# Mutating an antibody Fv against a SnoaL-like protein

The target is a SnoaL-like domain-containing protein from Actinomycetes.

Target sequence: MTQASHKPDETAVSAALFAEIQQFYGRHMRAMDECRVEDWTGDFMHDAVFATNARPEPQHGRAEIAQNAEAAARQLQEKGILRRHCVTTLELQQATGLTLLAKTYALITKTVVGARSELEFVCTCEDVLVQHEGRWFIRHRQVYRDDLPKV

Starting Fv, with heavy (H:) and light (L:) chains each numbered sequentially: VH: QVQLVQSGAEVKKPGASVKVSCKASGYTFDTLVINWVRQATGQGLEWMGGMISNFDVAGYAQKFQGRVTMTTNTAISTAYMELSSLRSEDTAVYYCVRFATPSDSGGTGTVNEPWGQGTLVTVSS VL: QSVLTQPPSASGTPGQRVTISCSGSSSNIGVGYVSWYQQLPGTAPKLLIYSNNKRPSGVPDRFSGSKSGTSASLAIGGLQSEDEADYYCAAEDDSPNISYVFGGGTRLTVL

This is the structural model for those sequences.
Amino acid sequence: MTQASHKPDETAVSAALFAEIQQFYGRHMRAMDECRVEDWTGDFMHDAVFATNARPEPQHGRAEIAQNAEAAARQLQEKGILRRHCVTTLELQQATGLTLLAKTYALITKTVVGARSELEFVCTCEDVLVQHEGRWFIRHRQVYRDDLPKV
Amino acid sequence: QVQLVQSGAEVKKPGASVKVSCKASGYTFDTLVINWVRQATGQGLEWMGGMISNFDVAGYAQKFQGRVTMTTNTAISTAYMELSSLRSEDTAVYYCVRFATPSDSGGTGTVNEPWGQGTLVTVSS
Amino acid sequence: QSVLTQPPSASGTPGQRVTISCSGSSSNIGVGYVSWYQQLPGTAPKLLIYSNNKRPSGVPDRFSGSKSGTSASLAIGGLQSEDEADYYCAAEDDSPNISYVFGGGTRLTVL
């Protein structure tokens, strides 16, 4: 059984919108990997929530998210660590006319200059994306690191 | 076909809280955005808030911020709306509604369908 | 006061065409899609128009919708006595949270 036909999923998004969100994630994660924390933070709504099983409490608001991202970037620089966030396996669902649900895997690599690159973390990511003034923003991000308990 | 069945009518005193349940059947609760809309007798529709059930993420209308909480229990496909510090002007029919993308081809935008049957909440001393 | 503005009432006689207006802003009708709901007395609202101008199955083609800029319109042609109801426009608002706005409603009387 190599192929089956099926009716389109009623929550599926267009190919054009899928490519648009792929581009969003590419720019978003490149900003983080290049230590452009202000650009990366600018992709969050002002009152966005960022939750992860690597923290006991969610981060509330763009300001707290930015502060923590700056601290994390500084720590990686002090350790001489290069990270790449390879966001892949994008699944999109249209939740409302202005809201998308995005599920991805994040393959996070670690490299110290002069050494072999390693796969450091595998994460699942669940984002609520909202359209505001013609741009996409992260309203809510939930990340699960596979190496940690979910709760 | 999604169907929304709400809990029964309630009578409350001022200052109390009410929690209305909304059970979904006919599948895909994990992608449902549930809205709560109320309507006082002879008045228009008033959006209270909405919730993305599978992400446990809620947004509330400014008028209700601080008094309303929307939650879900995905194991039993049930959404809840709790309104606290009730006043007589909170007397209304409360509807849960699916906030969805239209299912027929080429449709875009957002619709509220289906609606629950409504729950009358009466606040009186 | 509702975010979307509708006339509070409208009237017509059987066979006539009636138009109900809905005025919004660049943050709702201007960026989003308009839907219309019909509410008969004692019932929950029913979806009448979605995606500005589309009808769900079962809605007669004498109901039509349109959108221009930040305004929308519902037209009811060939008016019938059973069209006597309240009509609401609605749209998603592009504020930071999930947000939805209704018009104040139009009570249509069939004379």

All structures and binding outcomes described here are computed predictions, and none has been measured.

## 1. L:E92Y

With L:E92Y, predicted affinity is far lower than for the starting design, which is the first baseline. The original CDR-L3 glutamate hydrogen-bonds to target T96 and to the backbone of target loop residues G97 and L98, while also resting against L98. With tyrosine, the Fv cannot be placed reliably. A carboxylate can accept several hydrogen bonds in a small space, an arrangement that a bulky phenol probably cannot reproduce.

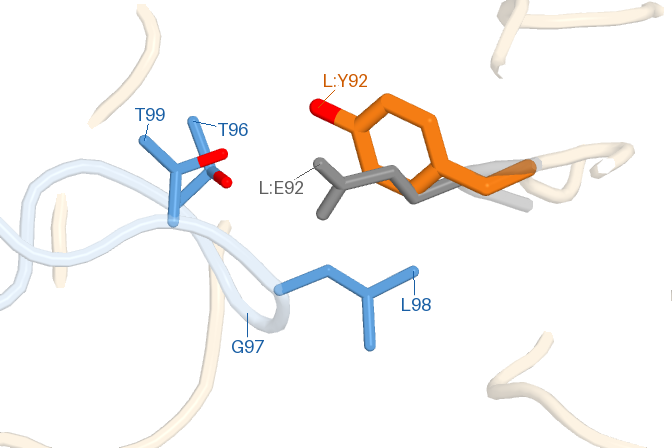
L:E92Y laid onto the baseline pose near target T96, G97, L98 and T99, with the old side chain gray, the new one orange and target residues blue. Only one of the repeated predictions is pictured each time, with dashes for its possible hydrogen bonds; only those that persist from model to model count as bonds in the text.

## 2. L:E92S

The L:E92S variant is expected to be a much weaker binder than the baseline. Its pose is uncertain, so no new contacts can be assigned. Serine is small and polar, which suggests that excess bulk is not the only way to lose this interaction. Its short, neutral side chain probably cannot span target T96 and the neighboring backbone as glutamate does.

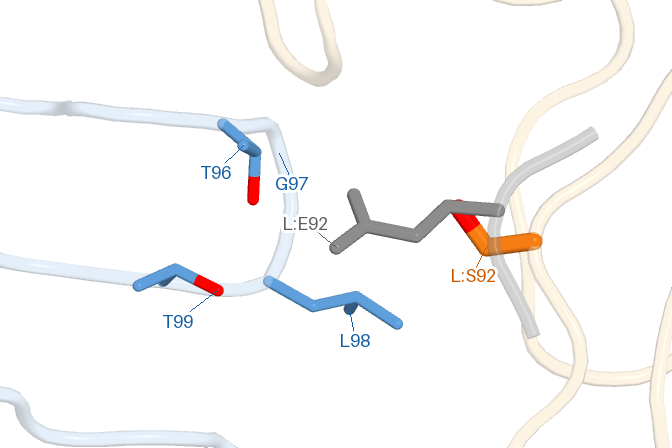
L:E92S superimposed on the baseline pose, with target T96, G97, L98 and T99.

## 3. H:I52M

The predicted effect of H:I52M is negative. In the baseline, this CDR-H2 isoleucine lies against L101 and V128, two hydrophobic residues on target strands. Methionine is also nonpolar, yet it yields no dependable pose. The patch may prefer a compact, branched side chain to a longer, more flexible one.

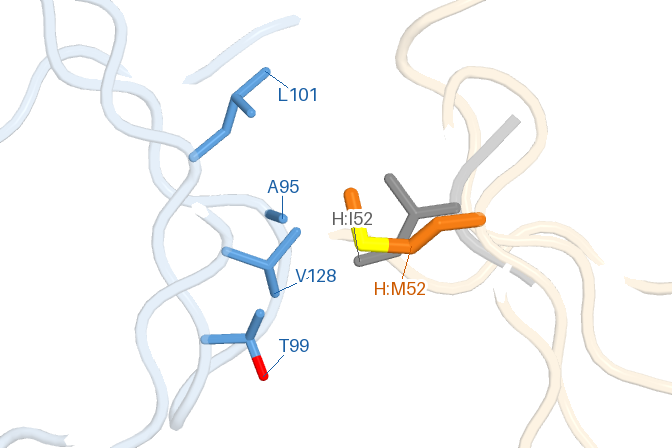
H:I52M beside target A95, T99, L101 and V128.

## 4. L:E92L

An Fv carrying L:E92L is predicted to bind far worse. Leucine is fairly close to glutamate in size and could in principle touch target L98, but its side chain forms no hydrogen bonds, and the model finds no convincing placement. Taken with tyrosine and serine, this points to the carboxylate's bonds with target T96, G97 and L98 as the important feature. L:E92 stays.

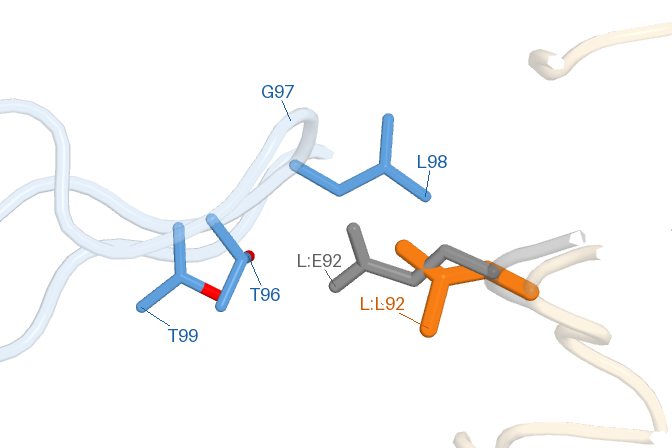
L:E92L overlaid on the baseline pose at target T96, G97, L98 and T99.

## 5. H:A100Y

Predicted affinity is essentially unchanged by H:A100Y. The CDR-H3 alanine only grazes target A95, and the much larger tyrosine does no more. The ring seems to be accommodated without adding useful contact, so the baseline keeps alanine.

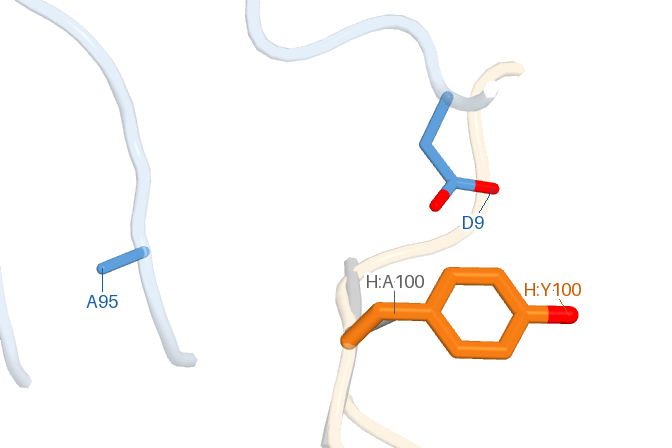
H:A100Y with target D9 and A95.

## 6. H:F55H

H:F55H lowers predicted affinity. The CDR-H2 phenylalanine covers target strand residues L101, E126 and V128, whereas the histidine variant has no well-defined pose. Histidine retains a flat ring but is smaller and more polar, and probably suits the leucine and valine less well. Any attraction to the acidic target E126 appears insufficient to compensate.

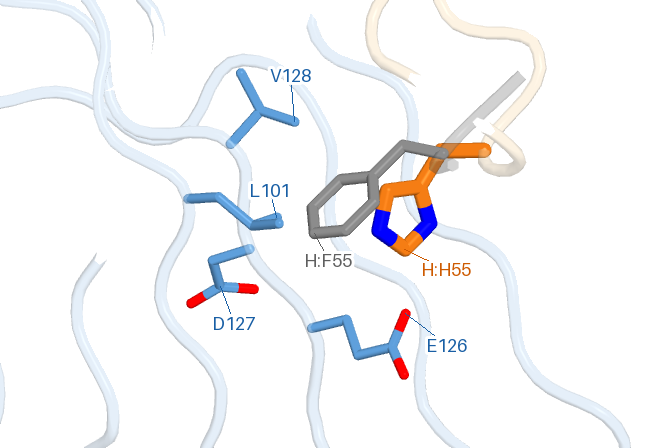
H:F55H near target L101, E126, D127 and V128.

## 7. H:G106D

The predicted effect of H:G106D is neutral. Glycine at this CDR-H3 position has no consistent contact with the target, while aspartate reaches target S14. A new contact need not be a net gain, and this one may be too peripheral to matter. The starting design remains the baseline.

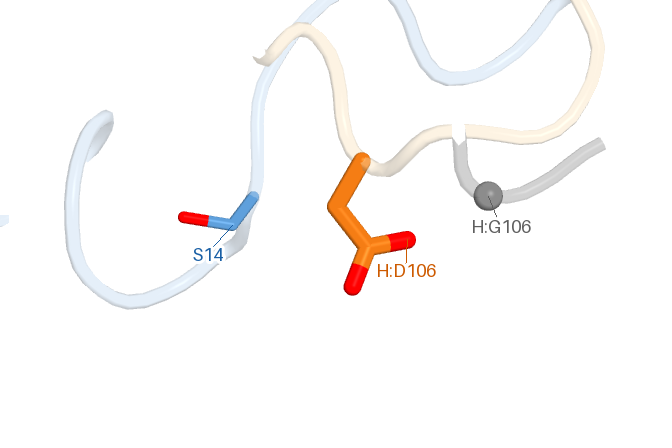
H:G106D and target S14, with the baseline Fv laid onto the variant's pose.

## 8. H:I52E

Predicted affinity is far lower with H:I52E. Isoleucine's contacts with target L101 and V128 give way to an unreliable pose. Burying a carboxylate against these nonpolar side chains would strip it of water without supplying a polar partner, which may explain why the penalty exceeds that of methionine. The mutation is discarded.

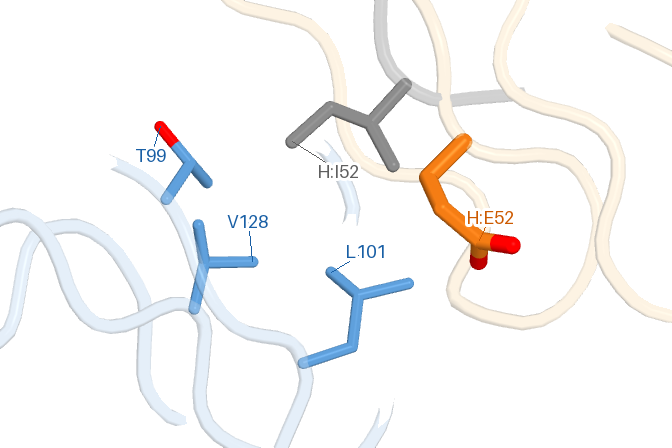
H:I52E alongside target T99, L101 and V128.

## 9. L:N97Y

The L:N97Y variant is predicted to bind better and becomes the baseline. The CDR-L3 asparagine merely brushes target R139. Tyrosine lies against both R139 and target loop residue D47, and hydrogen-bonds to D47. This chemistry plausibly suits the site, since the ring offers a broad face to arginine and the hydroxyl can donate a hydrogen bond to aspartate.

The pose also shifts. H:T31 gains contact with target L101 and H:P102 with target G97, while H:T110 leaves target T96. Some of the benefit may come from this resettling.

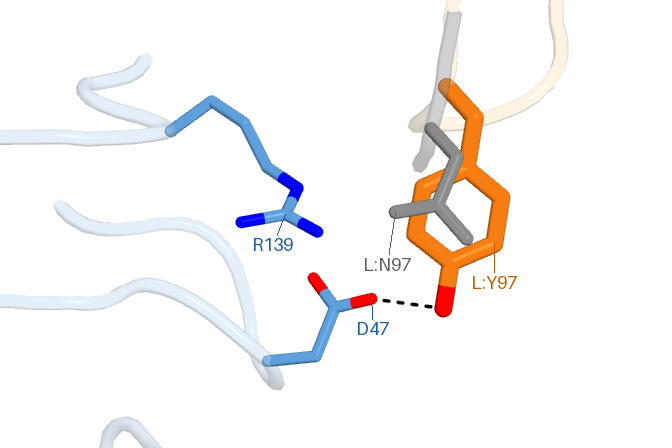
L:N97Y with target D47 and R139.

## 10. H:I52G

Adding H:I52G to the baseline that now carries L:N97Y is expected to give a weaker binder. Isoleucine in this baseline sits against target L101. Glycine makes only glancing contact with target Q93 and L101, and the Fv adopts a different pose. Removing the side chain probably takes away hydrophobic support and may loosen CDR-H2, so isoleucine is retained.

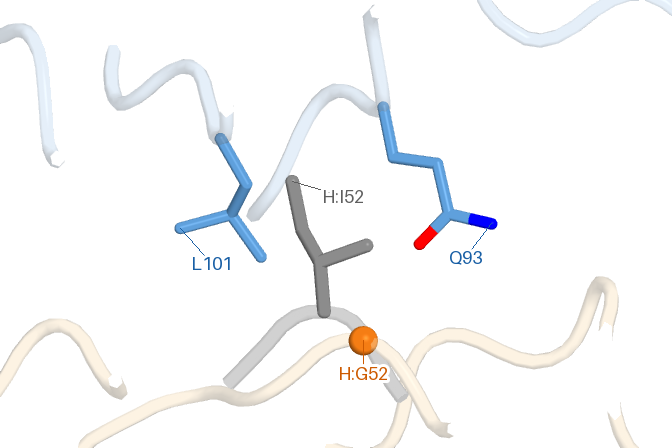
H:I52G near target Q93 and L101, with the baseline Fv superimposed on the variant's pose.

## 11. H:F29S

With H:F29S, predicted affinity is far higher. The CDR-H1 phenylalanine has no persistent target contact, whereas serine hydrogen-bonds to Q93 on a target strand. A small hydroxyl group is a natural partner for a polar glutamine. The pose shifts too, bringing H:V57 against target V128 and R139, and H:P102 against target Q94.

The large gain probably reflects the new bond together with this wider adjustment, although their shares cannot be separated. H:F29S joins L:N97Y in the baseline.

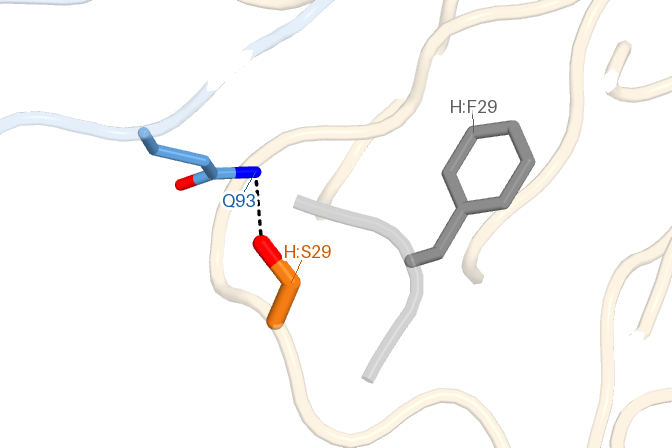
H:F29S and target Q93, with the preceding baseline laid onto the variant's pose.

## 12. L:G30R

L:G30R has a positive predicted effect and is carried forward. Neither glycine nor arginine at this CDR-L1 position touches the target consistently, so the contacts do not explain the result. A change in loop flexibility or a longer-range electrostatic effect is possible, but both are conjecture.

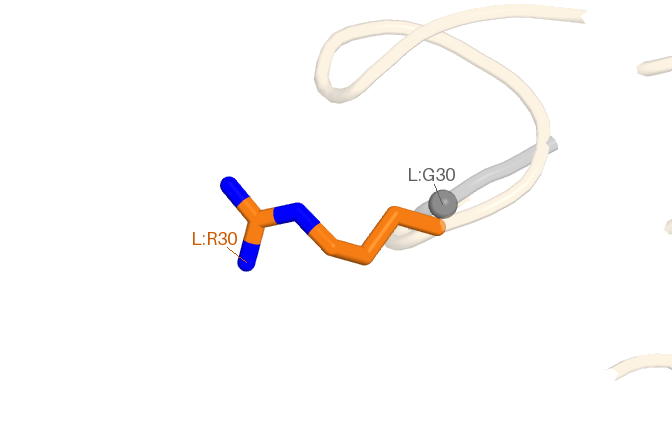
L:G30R, with no target residue close enough to be drawn.

## 13. H:N112D

The H:N112D variant is predicted to bind worse than the baseline with its three mutations. The CDR-H3 asparagine makes no lasting target contact, but aspartate places a negative charge close to target loop residue E10. Because asparagine and aspartate are nearly the same shape, repulsion is the likely cause. Asparagine is kept.

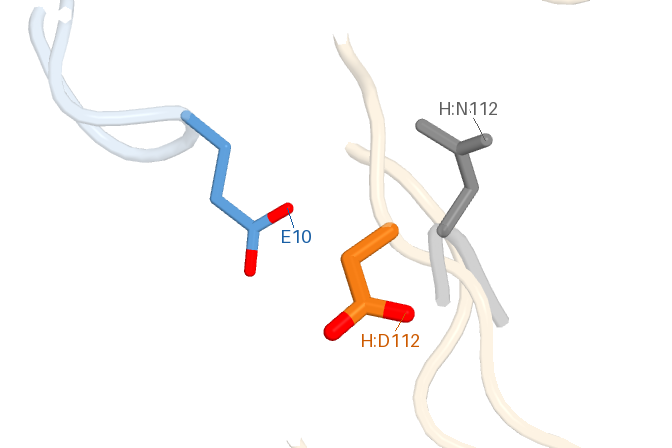
H:N112D beside target E10.

## 14. H:I52Y

H:I52Y gives lower predicted affinity. Where isoleucine touches target L101, tyrosine spreads across target A95, T99 and L101. Elsewhere, H:S103 gains a hydrogen bond to target Q94, L:E92 settles against target T96, and L:I98 meets target L98.

However, H:V57 loses contact with target R139, and L:Y97 loses both its contact with target V130 and a hydrogen bond to R139. The larger ring seems to gain contacts in one region at the expense of more valuable ones in another. The baseline is unchanged.

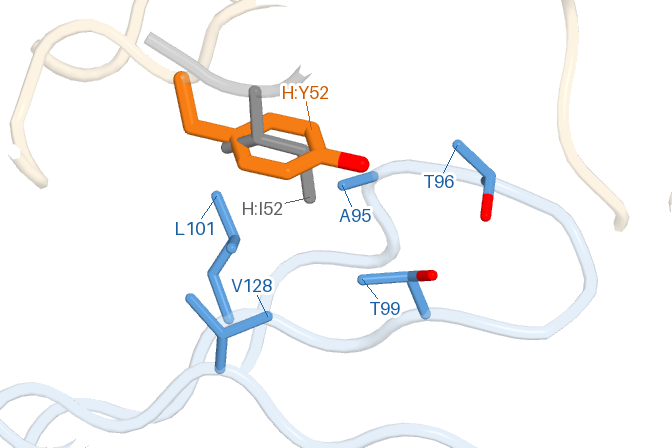
H:I52Y among target A95, T96, T99, L101 and V128.

## The final design

The best design combines L:N97Y, H:F29S and L:G30R. It is predicted to bind far better than the starting Fv, and its interface is modelled with confidence.

Final sequence: VH: QVQLVQSGAEVKKPGASVKVSCKASGYTSDTLVINWVRQATGQGLEWMGGMISNFDVAGYAQKFQGRVTMTTNTAISTAYMELSSLRSEDTAVYYCVRFATPSDSGGTGTVNEPWGQGTLVTVSS VL: QSVLTQPPSASGTPGQRVTISCSGSSSNIRVGYVSWYQQLPGTAPKLLIYSNNKRPSGVPDRFSGSKSGTSASLAIGGLQSEDEADYYCAAEDDSPYISYVFGGGTRLTVL

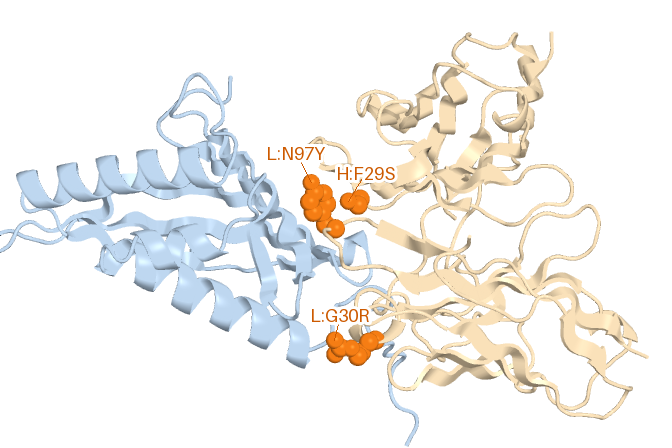
The whole final complex, with the target pale blue, the Fv pale orange and the side chains that differ from the start as orange spheres.

## What this target wants from a binder

On the light chain, the predictions favor two anchors in CDR-L3. Glutamate at L:92 hydrogen-bonds to target T96 and the backbone of G97 and L98. Tyrosine at L:97 contacts target M45, D47, V130 and R139, with hydrogen bonds to D47 and R139. Between them, L:D94 adds backbone-mediated bonds to target H132 and E133. Arginine is also favored at L:30, for reasons the contacts leave open.

On the heavy chain, the predictions favor nonpolar CDR-H2 side chains against the target's strands: isoleucine at H:52 against L101, and phenylalanine at H:55, which finishes against V128 and H140. At H:29 they favor a small, polar serine that bonds to target Q93. H:V57 and the CDR-H3 residues H:T101, H:P102, H:S103 and H:S105 extend the interface, although no variant tests them.

The changes to avoid, according to these predictions, are removing the carboxylate at L:92, putting histidine at H:55, and placing negative charge at H:112 near target E10. At H:52, methionine, glycine, tyrosine and especially glutamate are all disfavored, which suggests that shape matters there along with hydrophobicity. Added contacts alone do not guarantee higher predicted affinity, particularly when existing ones are lost in exchange.